The target was a Rap1a immunity protein domain-containing protein from Pseudomonas.

Target sequence: MLPKIRWAILTVMTMASAQPAFAYTGNDLVDWSRGFDAMQSGGVATWKDGMFVGYVAGVAETVNGVIYCPKREPTHLQNAAIVAKQLKANPEVWAEDASVIVVTALRSVAPCPKP

Starting nanobody, numbered sequentially along the chain: QVQLQESGGGLVQAGGSLRLSCAASGRTDSIYAMGWFRQAPGKEREFVAAVNLLRDKTYYADSVKGRFTISRDNAKNTVFLQMNSLKPEDTAVYYCAGDDFRLGLPPLLKYDYWGKGTQVTVSS

In silico complex, binder last:
């Protein structure tokens, strides 16, 4: 009887600790990108600029050549600039998953050829 | 190929309502997003509303939120735009658009398929 009760307690704790991390959203991208224009104009880079550029770079590397097919290899800053422009123009997507925003924004500039 | 045909445009007084329809035909089983865009003379085409057909999730430009409603019929080949509380600034050619990118976010899609457009004129 005691082993079953202890197992049930551990199961509850495991289920509580197994709560998934929420995906980053467009609101996170907006927050991280607030200083992006200033950084590109010679301002001091912040850790939030690094988060923004790094997040976009990670998605871009994942989908490059598969979904996103730029003719010339863009820099990570160029890819970040594409995403920042779309965020500013489309506040209606800010609650959506950050990865879907980035993928759609990049693909829309340079989609890969269809099979 | 996919063909899109708009209908329901016309002349209406400010404060009035119109319902636009967009019928999709052809290889419609590959369409995962449908939406409405509009273009006034001398202005760039702008996003109005869209739906993700896989999840039935809808999206609206801020300028039309609360006034316009996008919906679709049970057959999944037709989308509608109910436009209420119309204003003179809503005057434009309204285009239906469709896209086959399954992972895309409808407001940000490039859209591969376009209708010919339908004129909506809102008089003051």
């Amino acid at each position: 009887m005691l082993p079953k009760i202890r197992w049930a307690i551990l199961t509850v704790m495991t289920m509580a600790s197994a709560q998934p991390a929420f995906a980053y959203t467009g609101n996170d991208l907006v927050d991280w990108s607030r200083g992006f224009d200033a950084m590109q104009s010679g301002g001091v880079a912040t850790w939030k600029d690094g988060m923004f550029v790094g997040y976009v770079a990670g998605v871009a590397e994942t989908v490059n050549g598969v979904i996103y097919c730029p003719k010339r290899e863009p820099t990570h800053l160029q890819n970040a600039a594409i995403v920042a422009k779309q965020l500013k123009a489309n506040p209606e997507v800010w609650a959506e998953d950050a990865s879907v925003i980035v993928v759609t924004a990049l693909r829309s500039v340079a989609p890969c050829p269809k099979p | 190929q996919v063909q899109l045909q708009e209908s329901g445009g016309g002349l209406v007084q400010a404060g009035g309502s119109l319902r636009l329809s967009c019928a999709a035909s052809g290889r419609t089983d590959s369409i995962y997003a449908m939406g409405w865009f509009r273009q006034a003379p001398g202005k760039e085409r702008e996003f109005v509303a869209a739906v993700n057909l896989l999840r039935d999730k809808t999206y609206y430009a801020d300028s039309v939120k609360g006034r316009f409603t996008i919906s679709r019929d049970n057959a999944k080949n037709t989308v509608f735009l109910q436009m209420n509380s119309l204003k003179p600034e809503d005057t434009a050619v309204y285009y239906c658009a469709g896209d086959d990118f399954r992972l895309g976010l409808p407001p940000l899609l490039k859209y591969d398929y376009w209708g010919k457009g339908t004129q909506v004129t809102v008089s003051s």

Every structure and binding effect described here was a computed prediction, not a measurement.

Under the first swaps, P107F and K110P in the binder's CDR3, predicted affinity fell sharply. P107 had rested against target E92 and V93, and K110 against target S108, but the variant could not be placed reliably on the target. Removing one proline and adding another may have reshaped the loop. The starting design remained the parent sequence.

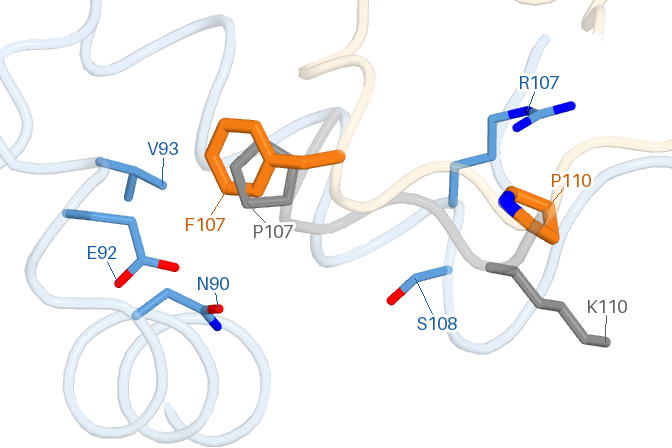
P107F and K110P near target E92, V93 and S108, with old side chains in gray, new ones in orange and target residues in blue. Throughout, dashed lines are the polar contacts of just the one model drawn; the text follows the consensus of the predictions, so the two can differ.

L103G and L105I, also in CDR3, left the nanobody a stronger predicted binder. L103 had only grazed the target, so glycine gave up little. Like the leucine before it, I105 lay against target V93, E96, V100 and I101 and made a backbone hydrogen bond to target T104, though it no longer packed against that threonine. Elsewhere, binder Y59 gained a hydrogen bond to target E96 and binder K110 reached target P111, while binder D99 lost its salt bridge to target R107. Neither swap could be credited alone, and both entered the parent sequence.

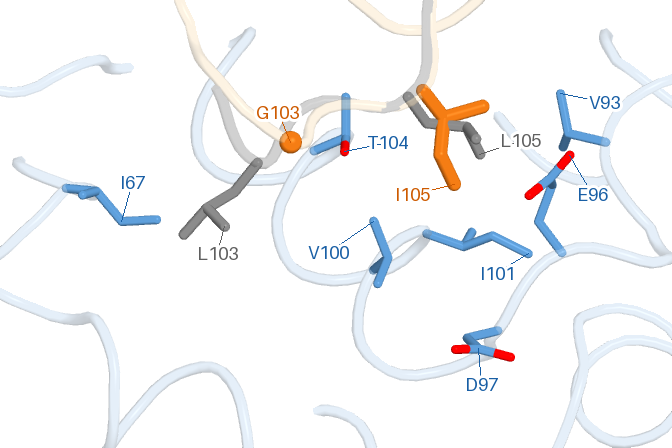
L103G and L105I with target I67, V93, E96, V100, I101 and T104.

Following D100T and I105V, the complex showed impaired binding in the model. Valine preserved the contacts of I105 and added packing against target T104, whereas neutral threonine gave up the salt bridge from binder D100 to target K114. The lost charge pair was the likelier cause, though the swaps were not separated.

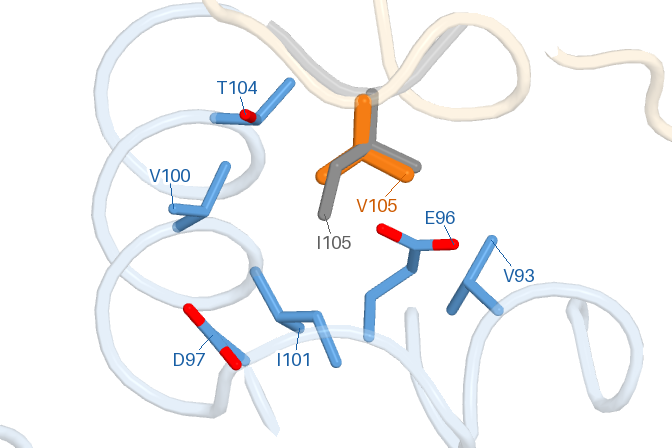
I105V among target V93, E96, V100, I101 and T104.

The next step was K110W, and it badly hurt predicted binding. The lysine had lain along target S108 and P111, with a backbone hydrogen bond to S108. Tryptophan yielded no dependable complex, perhaps because its rigid rings could not follow the path of a slender, flexible chain.

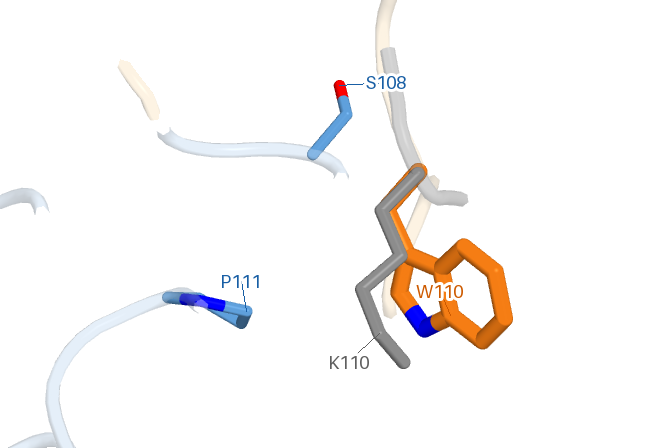
K110W beside target S108 and P111.

G104A, in the middle of CDR3, greatly weakened computed affinity. Glycine and alanine both only brushed target T104. The binder's D99 regained its salt bridge to target R107, and its K110 lost touch with target P111. These shifts hardly explained so large a drop, but the loop may have needed a backbone shape that glycine adopts most easily.

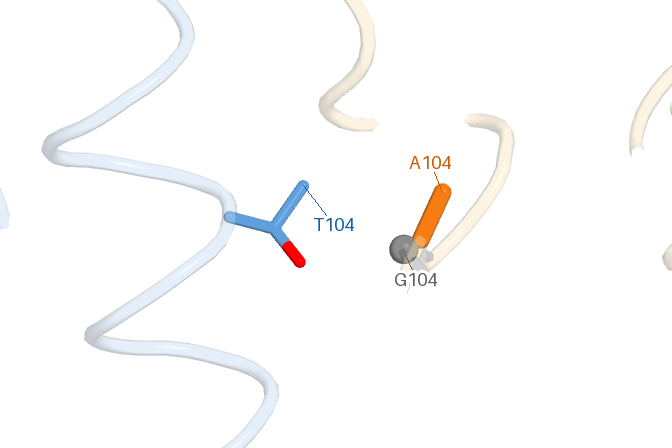
G104A next to target T104.

The model suggested that I105Q with Y113W left affinity far lower than before, with no trustworthy binding arrangement. I105 had covered the nonpolar patch of target V93, V100 and I101, where a polar glutamine would probably be costly to bury. Y113, at the end of CDR3, had only skimmed target K114.

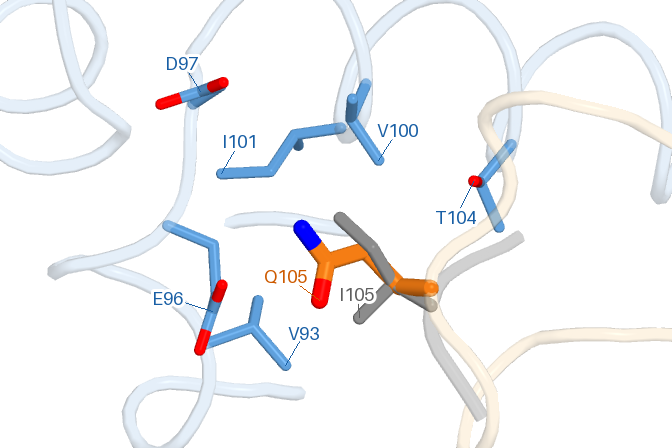
I105Q facing target V93, E96, V100, I101 and T104.

Under Y113W alone, predicted affinity held about steady. The tyrosine's faint touch on target K114 gave way to no consistent contact, so this position seemed to contribute little. That pointed to I105Q as the main source of the previous loss. The parent sequence kept Y113.

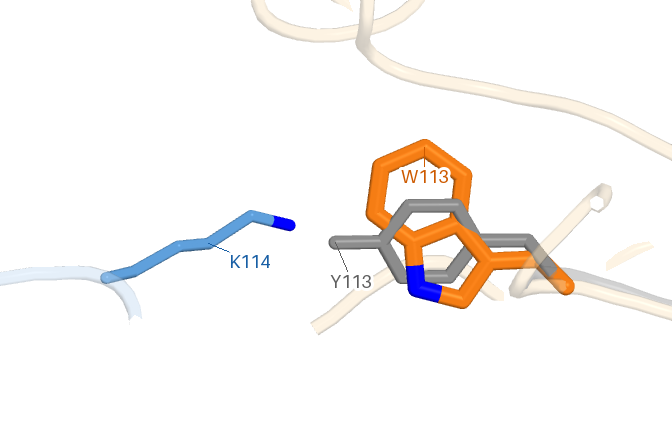
Y113W near target K114.

P107F on its own left the nanobody a much weaker predicted binder, without a well-defined position on the target. This swap was therefore damaging even without K110P. Proline's compact ring probably both fitted against target E92 and V93 and held the loop in shape, a combination phenylalanine could not offer.

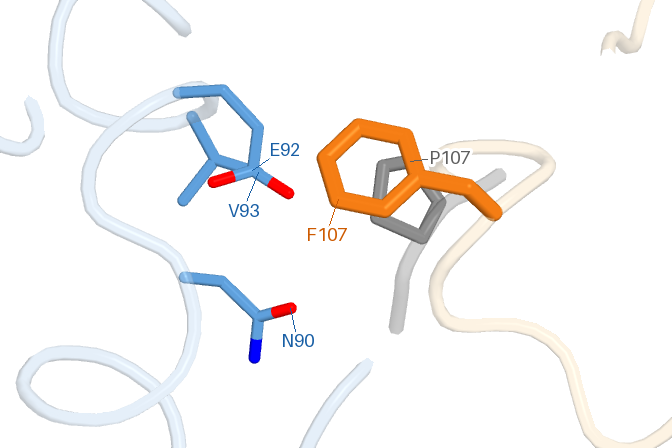
P107F by target N90, E92 and V93.

Following F101Y in CDR3, the complex showed improved predicted binding. Phenylalanine had touched target I67, V103 and R107, while tyrosine retained only R107, so the contacts did not explain the gain. The added hydroxyl may have suited a partly exposed spot beside a charged residue. Y101 joined G103 and I105 in the parent sequence.

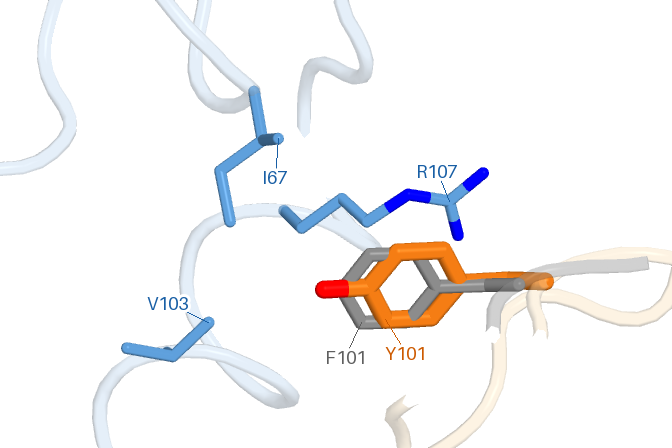
F101Y with target I67, V103 and R107.

Then came L108T, which severely hurt modelled binding. This CDR3 leucine had nestled among target Q86, N90, V93, I101 and T104, with a backbone hydrogen bond to target S108. The threonine variant found no convincing fit, plausibly because a shorter, more polar side chain could not fill that space.

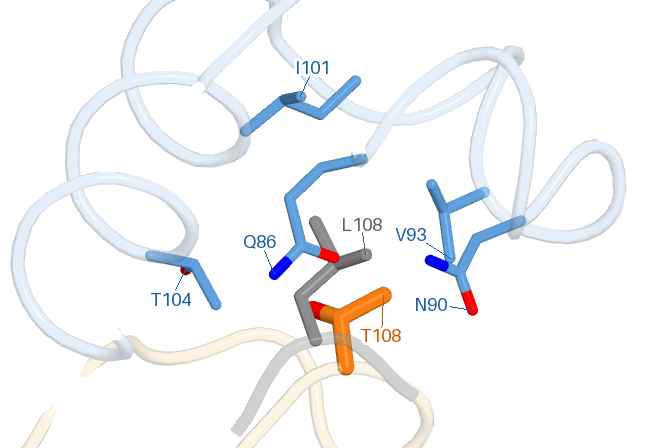
L108T among target Q86, N90, V93, I101 and T104.

L108F also greatly weakened predicted affinity and left the binder's placement uncertain. Phenylalanine is hydrophobic like leucine, but larger and flat. Together, the two steps suggested that the site around target V93 and I101 selected for size and shape as well as nonpolar character.

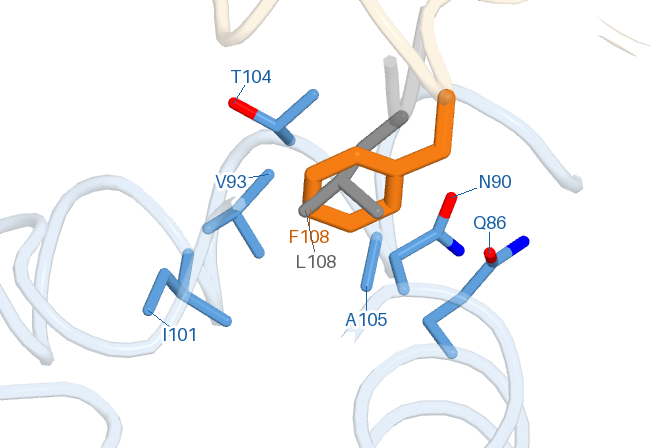
L108F surrounded by target Q86, N90, V93, I101, T104 and A105.

The model suggested that K110N left affinity lower than before. Asparagine kept the backbone hydrogen bond to target S108 and added a bond to that residue's backbone, while binder D112 gained a salt bridge to target K114. However, the shorter side chain no longer reached target P111. Lysine's reach, or possibly its charge, appeared to be worth more than the new polar contacts.

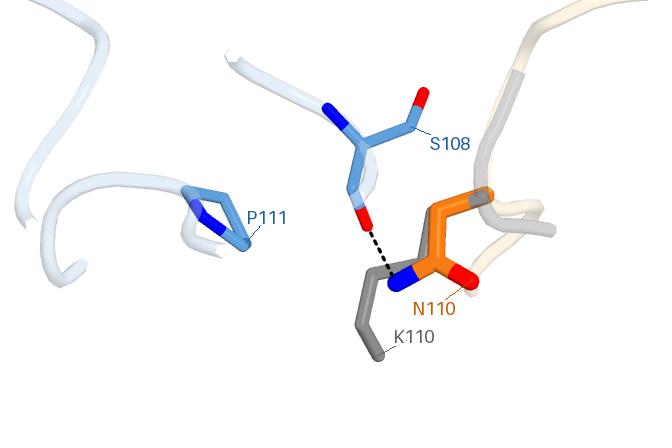
K110N beside target S108 and P111.

Under D100S and Y101K, computed affinity dropped steeply, and no reliable complex emerged. Serine removed the charge that had paired with target K114, and lysine put a positive charge where the tyrosine ring had met target R107. Both plausibly suited this basic patch poorly, though their shares were unknown.

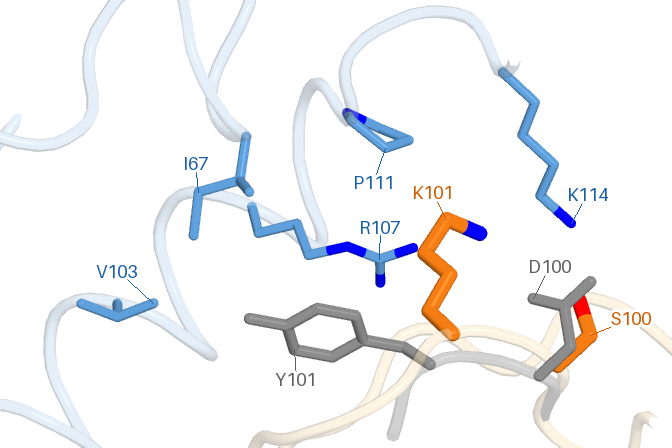
D100S and Y101K laid onto the earlier design's pose, near target I67, V103, R107 and K114.

D100H and Y101W left the nanobody a far weaker predicted binder. Tryptophan spread across target V103, T104 and R107, but histidine lost the salt bridge to target K114 and only grazed R107. Binder K110 also slipped off target P111. The broader aromatic contact either failed to offset these losses or itself disturbed the loop.

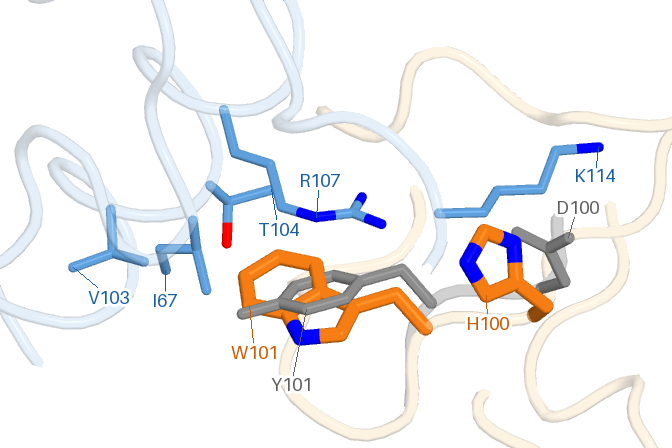
D100H and Y101W with target V103, T104, R107 and K114.

Following G104F and L109F, the modelled complex showed severely impaired binding and no settled geometry. Binder G104 had lightly touched target T104, and binder L109 had leaned on it. Since even alanine had been poorly tolerated in place of G104, G104F might have sufficed to cause the loss, leaving the effect of L109F unresolved.

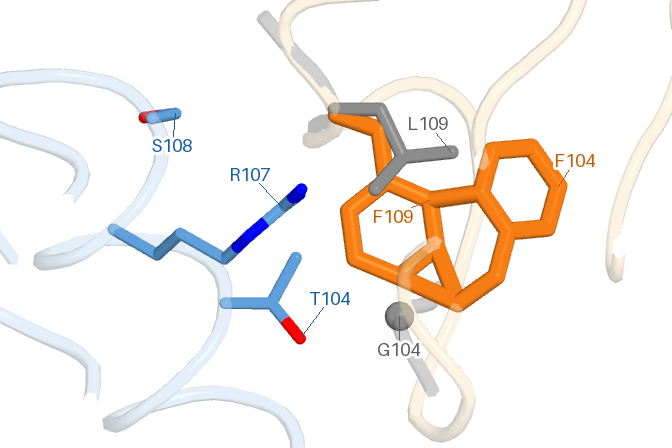
G104F and L109F around target T104, R107 and S108.

The step Y59T, in CDR2, hurt predicted binding heavily, and the variant could not be docked with any certainty. The tyrosine had both lain against target E96 and hydrogen-bonded to it. Threonine also carries a hydroxyl, but was probably too short to do either job.

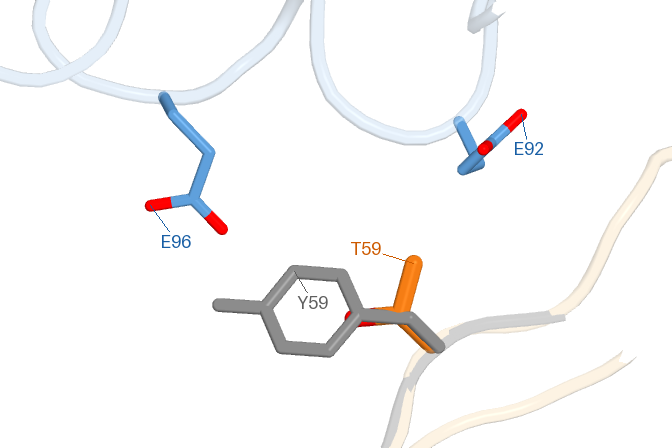
Y59T laid onto the earlier design's pose, near target E92 and E96.

L109E, back in CDR3, sharply weakened predicted affinity and gave no credible bound structure. Leucine had supplied a nonpolar surface against target T104. Glutamate may have been costly to shield from water there, or may have unsettled the loop itself.

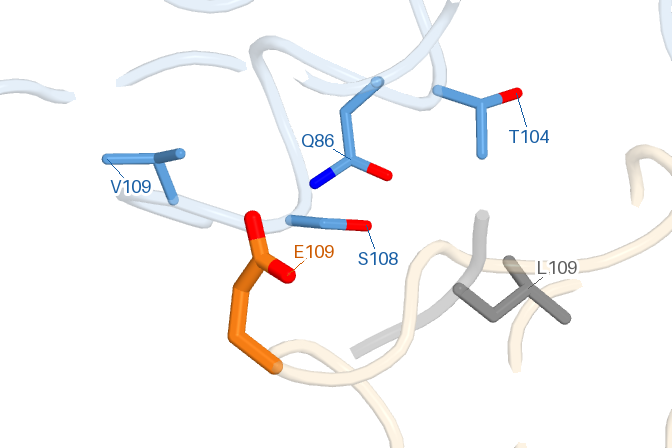
L109E laid onto the earlier design's pose, near target Q86, T104, S108 and V109.

The best design carried F101Y, L103G and L105I. It was predicted to bind far better than the starting nanobody, although its interface was modelled with only moderate confidence.

Final sequence: QVQLQESGGGLVQAGGSLRLSCAASGRTDSIYAMGWFRQAPGKEREFVAAVNLLRDKTYYADSVKGRFTISRDNAKNTVFLQMNSLKPEDTAVYYCAGDDYRGGIPPLLKYDYWGKGTQVTVSS

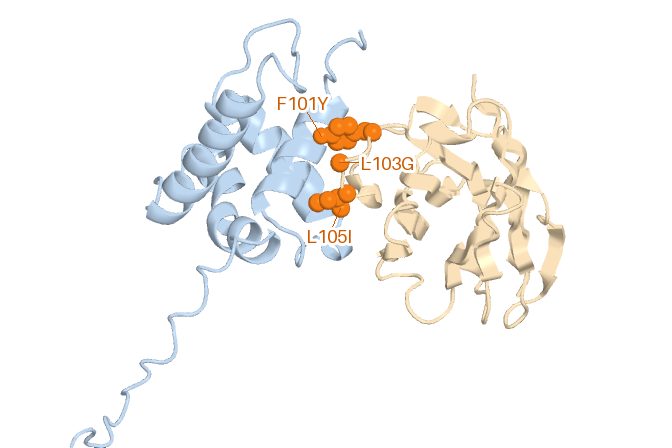
The final complex, with the target in pale blue, the binder in pale orange and side chains that differ from the start as orange spheres.

Against this target, the predictions favored a CDR3 that laid closely fitted, medium-sized nonpolar side chains on the helical surface of target V93, V100, I101 and T104. The binder's I105, L108 and L109 filled that role, supported by P107 and by backbone hydrogen bonds to target T104 and S108. Glycine was preferred at binder position 104, and accompanied I105 well at 103.

Around that core, the predictions favored an acidic binder D100 opposite target K114, Y101 against target R107, and a long, flexible K110 reaching target P111. Target E96 was met by a hydrogen bond from binder Y59 and a salt bridge from binder K57. K57 was never varied, nor was framework F47, which touched target E92.

The changes to avoid were polar or charged side chains in the nonpolar core, large rings at binder positions 107, 108 and 110, a side chain at 104, and shorter replacements for Y59 or K110. Every variant lacking D100 also fared worse, though each carried a second swap. Extra contacts alone were a poor guide to predicted affinity.